# A nanobody at the strand edge of a Spodoptera protein

A phenylalanine, touched by both a tyrosine and an alanine of the binder, marked out this otherwise largely polar site. It belonged to the target, a lipocalin/cytosolic fatty-acid binding domain-containing protein from Spodoptera. Every structure and every shift in binding described here was predicted, and none was measured.

Target sequence: MSFLGKEYKFERQENFEEFVKALGLPAEQTQGYLNYNPTLKYSKDGDTYTVTSVTAQGKKEVSFKSGVAFDETVAGVKVNTTYTVDGDTITQIQKSDDGVLTITRTFSGNEMVVTLKTNKWDGVATRYYKA

Starting nanobody (VHH): QVQLVESGGGLVQAGGSLRLSCAASGFTDDDYIMNWFRRAPGKEREFVAAIRLSDDRTFYTDSVQGRFTISRDHAKNTVSLQMNSLRPEDTAVYYCAALQVYKGAKTIYWGQGTRVTVSA

The two are predicted to dock like this:
């Protein structure tokens, strides 16, 4: 898998503000998403993947297994999350009482392109990262 | 968002004591396991101690058992590491970490670290 071990830095986005506003979150949480510009690195050990996120606020590591759903809390909301890794694509689905978020990460060369969709909005937001 | 800030590091003579603190914010409940890890010069990060916030159960690596005590202060929302009978080999950067464990997944938040130097 070509993306493992590379550090992806946020570059630019399209329609992300519209996407975040469509989620209907309180203003503070909305601003938190709009200011989220991490450096991301993916690693794998056995069947466990880890994404490391670095921002000005600190370092966070999330470890997961492909296709294994789990319940978590994101921004105070309980969601059921599944990550699926297939080649150079990682699909993350978050289901809550309030809706479904689908986040697809596609890796090619030194680029990661992230698309974000929700059942609450008929558009597609895109975020671009480069290693 | 969980944020962790360590304090209390410094220079201490062998045989001395030091108390590290980790101020934690952004928790939505008490399902975290709070950890101290350390990284000595030229070595990998290693586990030191943990306290499970749901029941205050504690865990220690063998080399610190009986010398270090991890505890929490509910009123200040802090986790502390009391380090007694310090040795030069305890010299390291100490990191606070908050761990959530789910089925097939986990999340770790890291602090920036606080330096402890134990002189002979």

Numbering ran sequentially along each chain, without an antibody scheme. The phenylalanine was target Phe70, and its partners were Tyr102 and Ala105 in the binder's CDR3. That loop continued alongside a target strand, with backbone hydrogen bonds joining binder Gly104, Lys106, Ile108 and framework Trp110 to target Lys65, Ser63, Glu61 and Lys59, respectively. Each variant was compared with its parent, the best design up to that point.

## The CDR2 loop

Incorporating glycine in place of binder Asp56 was predicted to leave affinity about the same. Neither residue made steady contact with the target, so the carboxylate apparently had no interaction there to lose. The parent was retained.

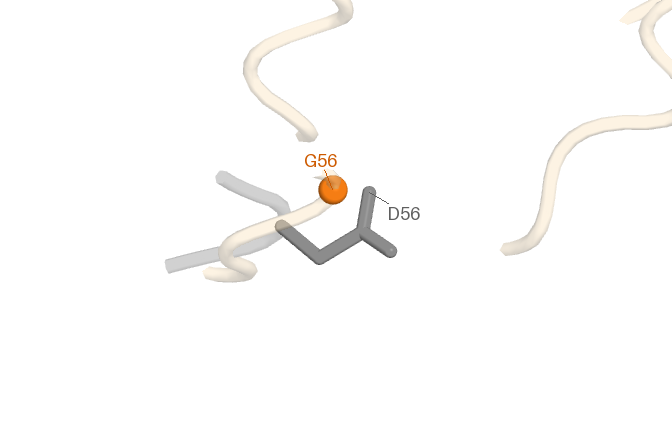
Glycine in place of Asp56, with the old side chain gray, the new residue orange, and no target residue (otherwise blue) near enough to be drawn. These views use one predicted model apiece and draw its polar contacts as dashes; the text counts only contacts that most of the models share.

## CDR3 along the target strand

With lysine in place of binder Thr107, the target was engaged far worse in the model than by the parent. Threonine had rested against target Lys60 and Val62, whereas the variant could not be placed reliably. A positive charge probably suited neither the neighboring lysine nor the nonpolar valine.

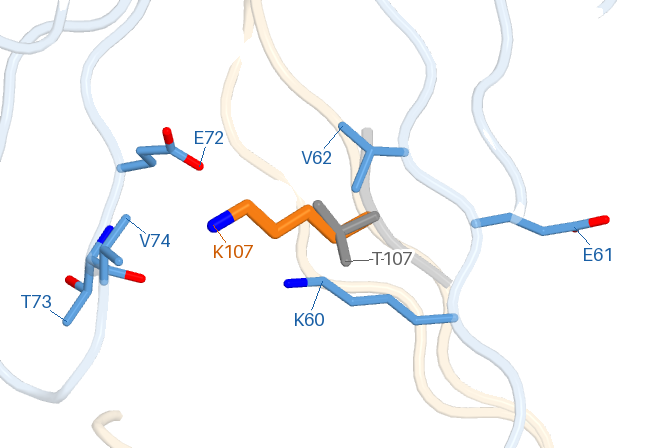
Lysine in place of Thr107, overlaid on the parent's pose near target Lys60, Val62 and Glu72.

In the model, aspartate in place of Ile108 appeared to leave the nanobody far worse at binding. The isoleucine's backbone had bonded to that of target Glu61, and no dependable arrangement survived the change. Aspartate could in principle make the same bond, which pointed to its side chain, perhaps repelled by the glutamate or poorly suited to a strand.

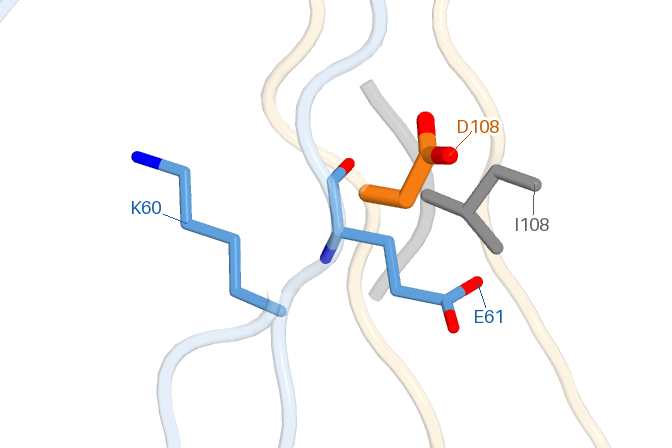
Aspartate in place of Ile108, overlaid on the parent's pose beside target Lys60 and Glu61.

Putting serine in place of binder Ala105 reduced predicted affinity. Alanine had nestled against target Phe64 and Phe70. Serine kept the Phe70 contact and formed a hydrogen bond to the backbone of target Ser63, but lost Phe64. The new bond apparently did not repay the cost of bringing a hydroxyl into an aromatic patch.

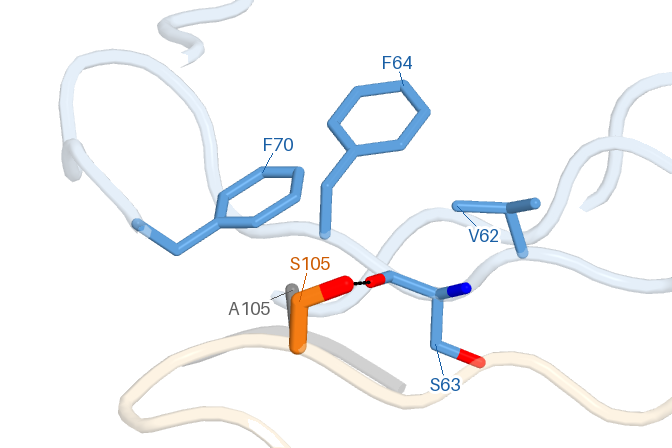
Serine in place of Ala105, with target Val62, Ser63, Phe64 and Phe70.

With glycine in place of binder Tyr109, modelled binding fell far below the parent's. Tyrosine had leaned on target Lys60, and without it the binder's position became uncertain. An aromatic ring can cover a lysine's hydrocarbon stem, so the loss may have reflected that missing surface, a more flexible backbone, or both.

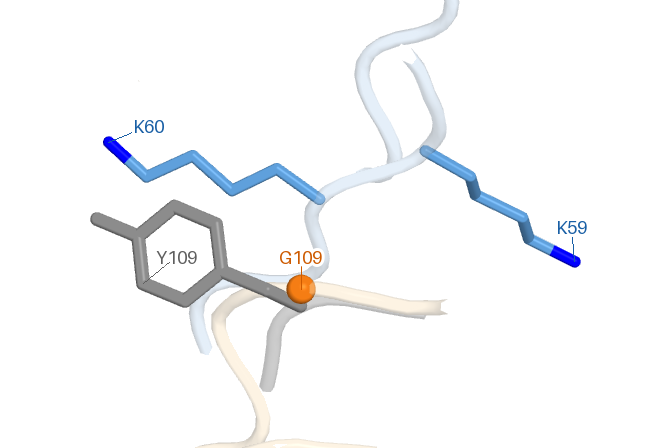
Glycine in place of Tyr109, overlaid on the parent's pose beside target Lys59 and Lys60.

Isoleucine in place of Thr107 appeared, in the model, to make the nanobody better at binding. Like threonine, it lay against target Lys60 and Val62, but its wholly nonpolar side chain probably matched the valine and the lysine's stem more closely. The gain came even though packing was lost between binder Ala105 and target Phe64, and between binder Lys106 and target Ser63. This variant became the parent.

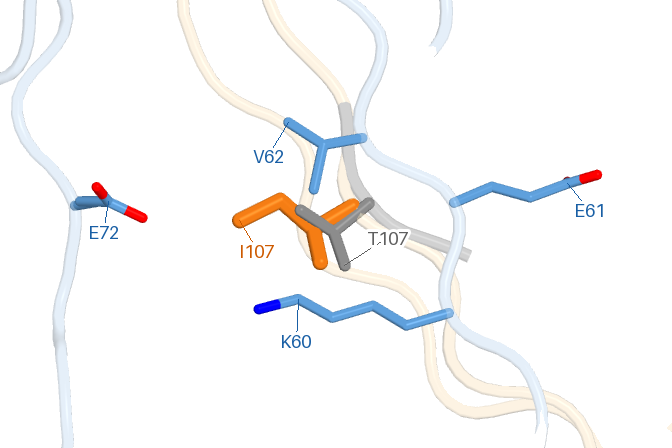
Isoleucine in place of Thr107, with target Lys60, Glu61, Val62 and Glu72.

Incorporating isoleucine in place of binder Lys106 was predicted to reduce affinity sharply. Lysine had paired with target Ser63 through the backbone, while the variant had no trustworthy bound position. That backbone contact alone did not explain why the side chain mattered.

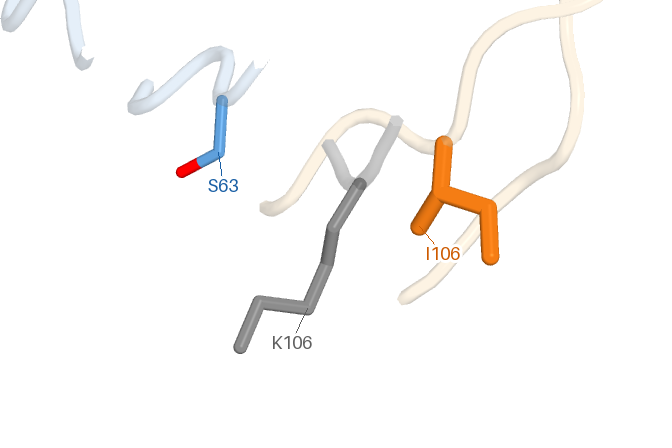
Isoleucine in place of Lys106, overlaid on the parent's pose beside target Ser63.

With leucine in place of binder Ile107, the target was predicted to be engaged about as well as by the parent. Leucine kept contact with target Val62 but lost Lys60. Elsewhere, binder Asp30 gained hydrogen bonds to target Thr73, and binder Ala105 regained target Phe64. Either aliphatic shape seemed acceptable, and isoleucine stayed.

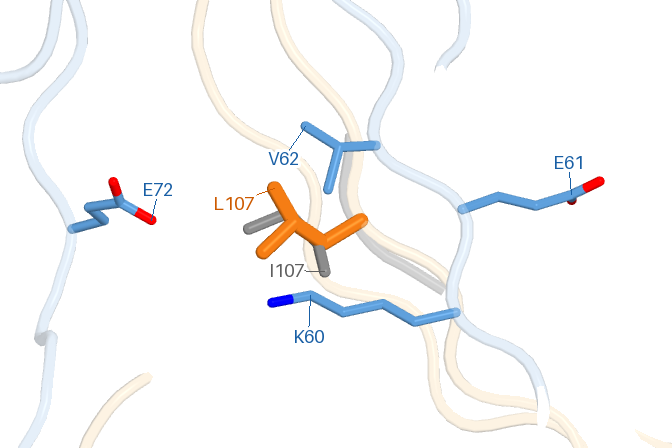
Leucine in place of Ile107, with target Lys60, Glu61, Val62 and Glu72.

In the model, asparagine in place of Lys106 left the nanobody much worse at binding. The backbone pairing with target Ser63 gave way to a complex too uncertain to interpret. Since asparagine is polar, polarity alone seemed insufficient to replace lysine.

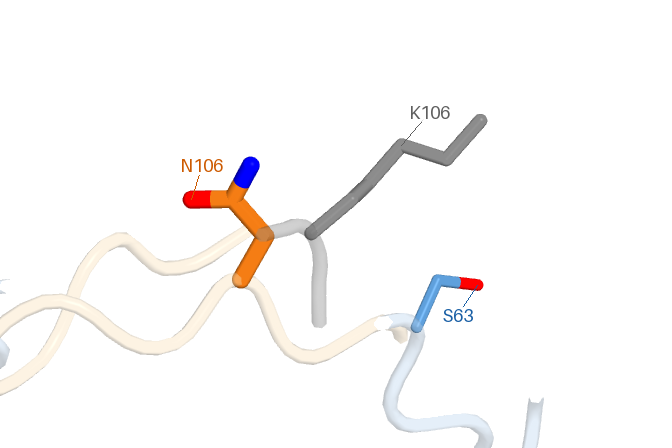
Asparagine in place of Lys106, overlaid on the parent's pose beside target Ser63.

Introducing serine in place of binder Lys106 greatly reduced computed affinity. The backbone hydrogen bond to target Ser63 persisted, but the binder shifted on the target. Lysine's length or charge may have helped to set the loop's position.

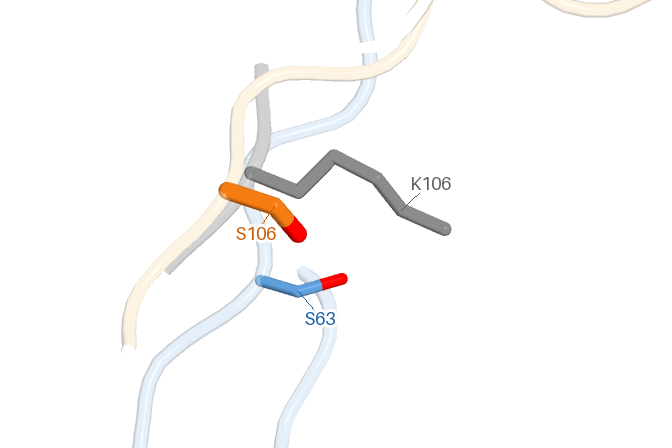
Serine in place of Lys106, with target Ser63.

## CDR1 and CDR2 at the periphery

With glycine in place of Asp55 in the binder's CDR2, modelled engagement roughly matched the parent's. Neither residue held a lasting contact with the target. Binder Trp110 stopped resting against target Glu61 at no evident cost, and the change was not carried forward.

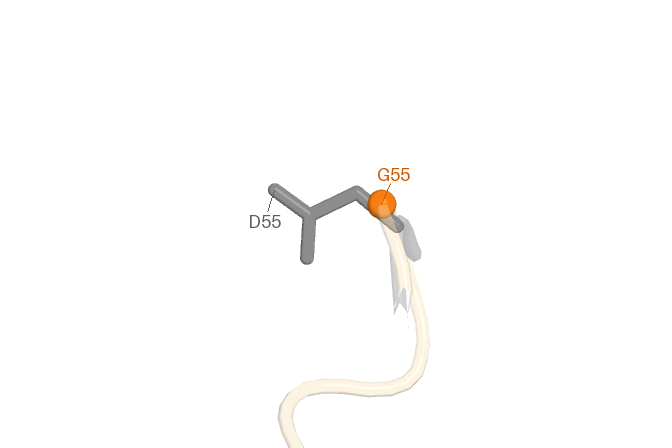
Glycine in place of Asp55, with no target residue close enough to be drawn.

Glutamine in place of Asp31, in CDR1, appeared to leave the nanobody no better or worse at binding in the model. Aspartate had only grazed target Lys78, and glutamine found no steady partner. The opposite charges had probably contributed little, and the parent stood.

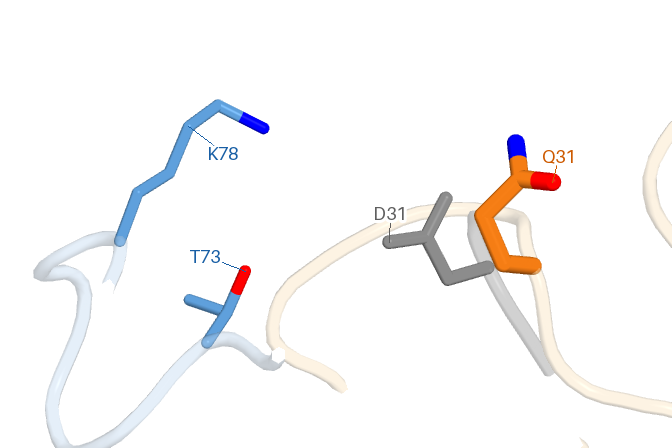
Glutamine in place of Asp31, with target Thr73 and Lys78.

Incorporating alanine in place of Arg57, in the binder's CDR2, boosted predicted affinity. Neither residue touched the target consistently, so direct contacts did not explain the gain. Elsewhere, binder Asp30 formed hydrogen bonds to the backbone and side chain of target Thr73, and binder Ala105 recovered its contact with target Phe64. An indirect adjustment of the loops was plausible, although the same contacts had appeared with leucine at binder position 107 without a net benefit. This variant, carrying Ala57 and Ile107, became the parent.

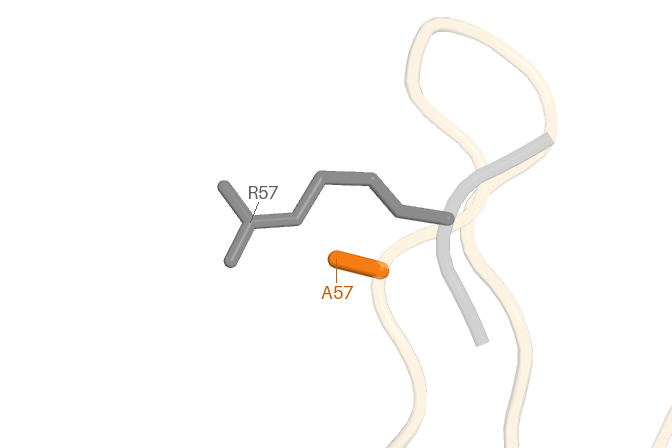
Alanine in place of Arg57, with no target residue close enough to be drawn.

## CDR3 beside target Ser63 and the adjoining loop

With threonine in place of binder Lys106, the target was engaged less well in the model than by the parent. In this parent, lysine both bonded to the backbone of target Ser63 and lay against that residue. Threonine kept only the bond, perhaps because it was too short to supply the packing.

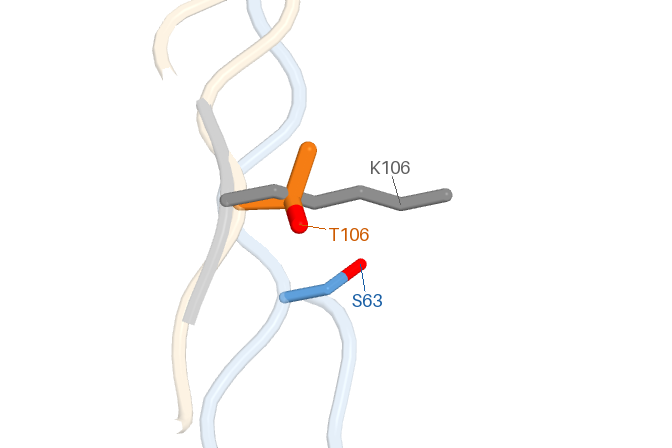
Threonine in place of Lys106, with target Ser63.

In the model, leucine in place of Lys103 left the nanobody far worse at binding. Lysine had merely brushed target Val68, Ala69 and Phe70, yet the variant lacked a credible placement. Such light contacts did not account for so large a loss, and an effect on the shape of CDR3 was only a possibility.

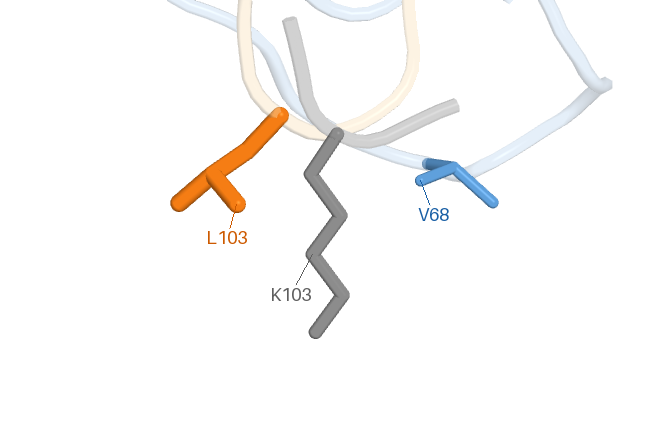
Leucine in place of Lys103, overlaid on the parent's pose near target Val68.

Incorporating arginine in place of binder Lys106 left predicted affinity essentially unaltered. Arginine preserved both the backbone bond and the packing with target Ser63. Set beside isoleucine, asparagine, serine and threonine, it suggested that this position favored a long, positively charged side chain, though length and charge were not tested separately. Lysine was retained.

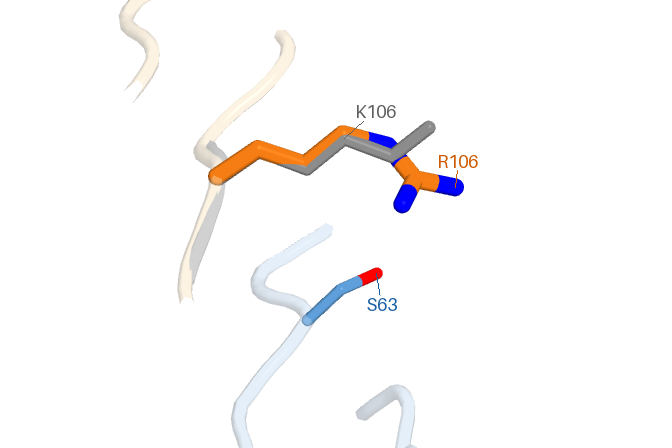
Arginine in place of Lys106, with target Ser63.

## The whole interface

The best design carried isoleucine in place of Thr107 and alanine in place of Arg57. It was predicted to bind far better than the starting nanobody, and its interface was modelled with confidence.

Final sequence: QVQLVESGGGLVQAGGSLRLSCAASGFTDDDYIMNWFRRAPGKEREFVAAIRLSDDATFYTDSVQGRFTISRDHAKNTVSLQMNSLRPEDTAVYYCAALQVYKGAKIIYWGQGTRVTVSA

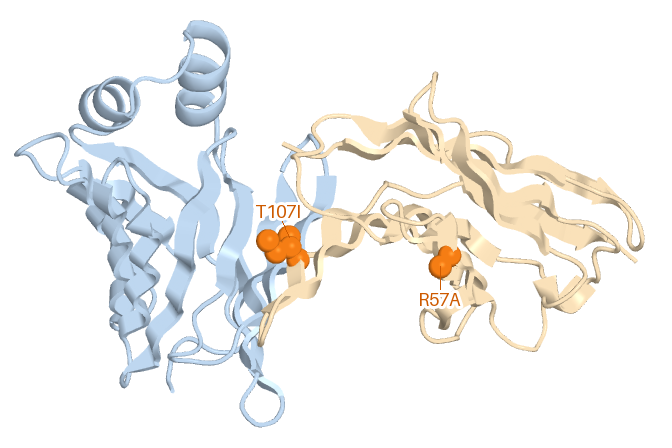
The final complex, with the target pale blue, the binder pale orange, and the side chains of binder Ala57 and Ile107 as orange spheres.

The predictions favored a binder whose CDR3 and adjoining Trp110 paired with the target backbone from Lys59 to Lys65. Binder Tyr102 covered target Phe70 through Glu72, and binder Asp30 bonded to target Thr73, although Asp30, Tyr102 and Trp110 were never varied. Away from the contact surface, alanine was preferred to arginine at binder position 57, while the aspartates at 31, 55 and 56 each seemed dispensable.

Within CDR3, the favored side chains were a small nonpolar one at 105 against the target phenylalanines, lysine or arginine at 106, and isoleucine or leucine at 107 against target Val62, with binder Lys103, Ile108 and Tyr109 preserved. The predictions argued against leucine at 103, a hydroxyl at 105, shorter neutral residues at 106, a positive charge at 107, a negative charge at 108 and glycine at 109.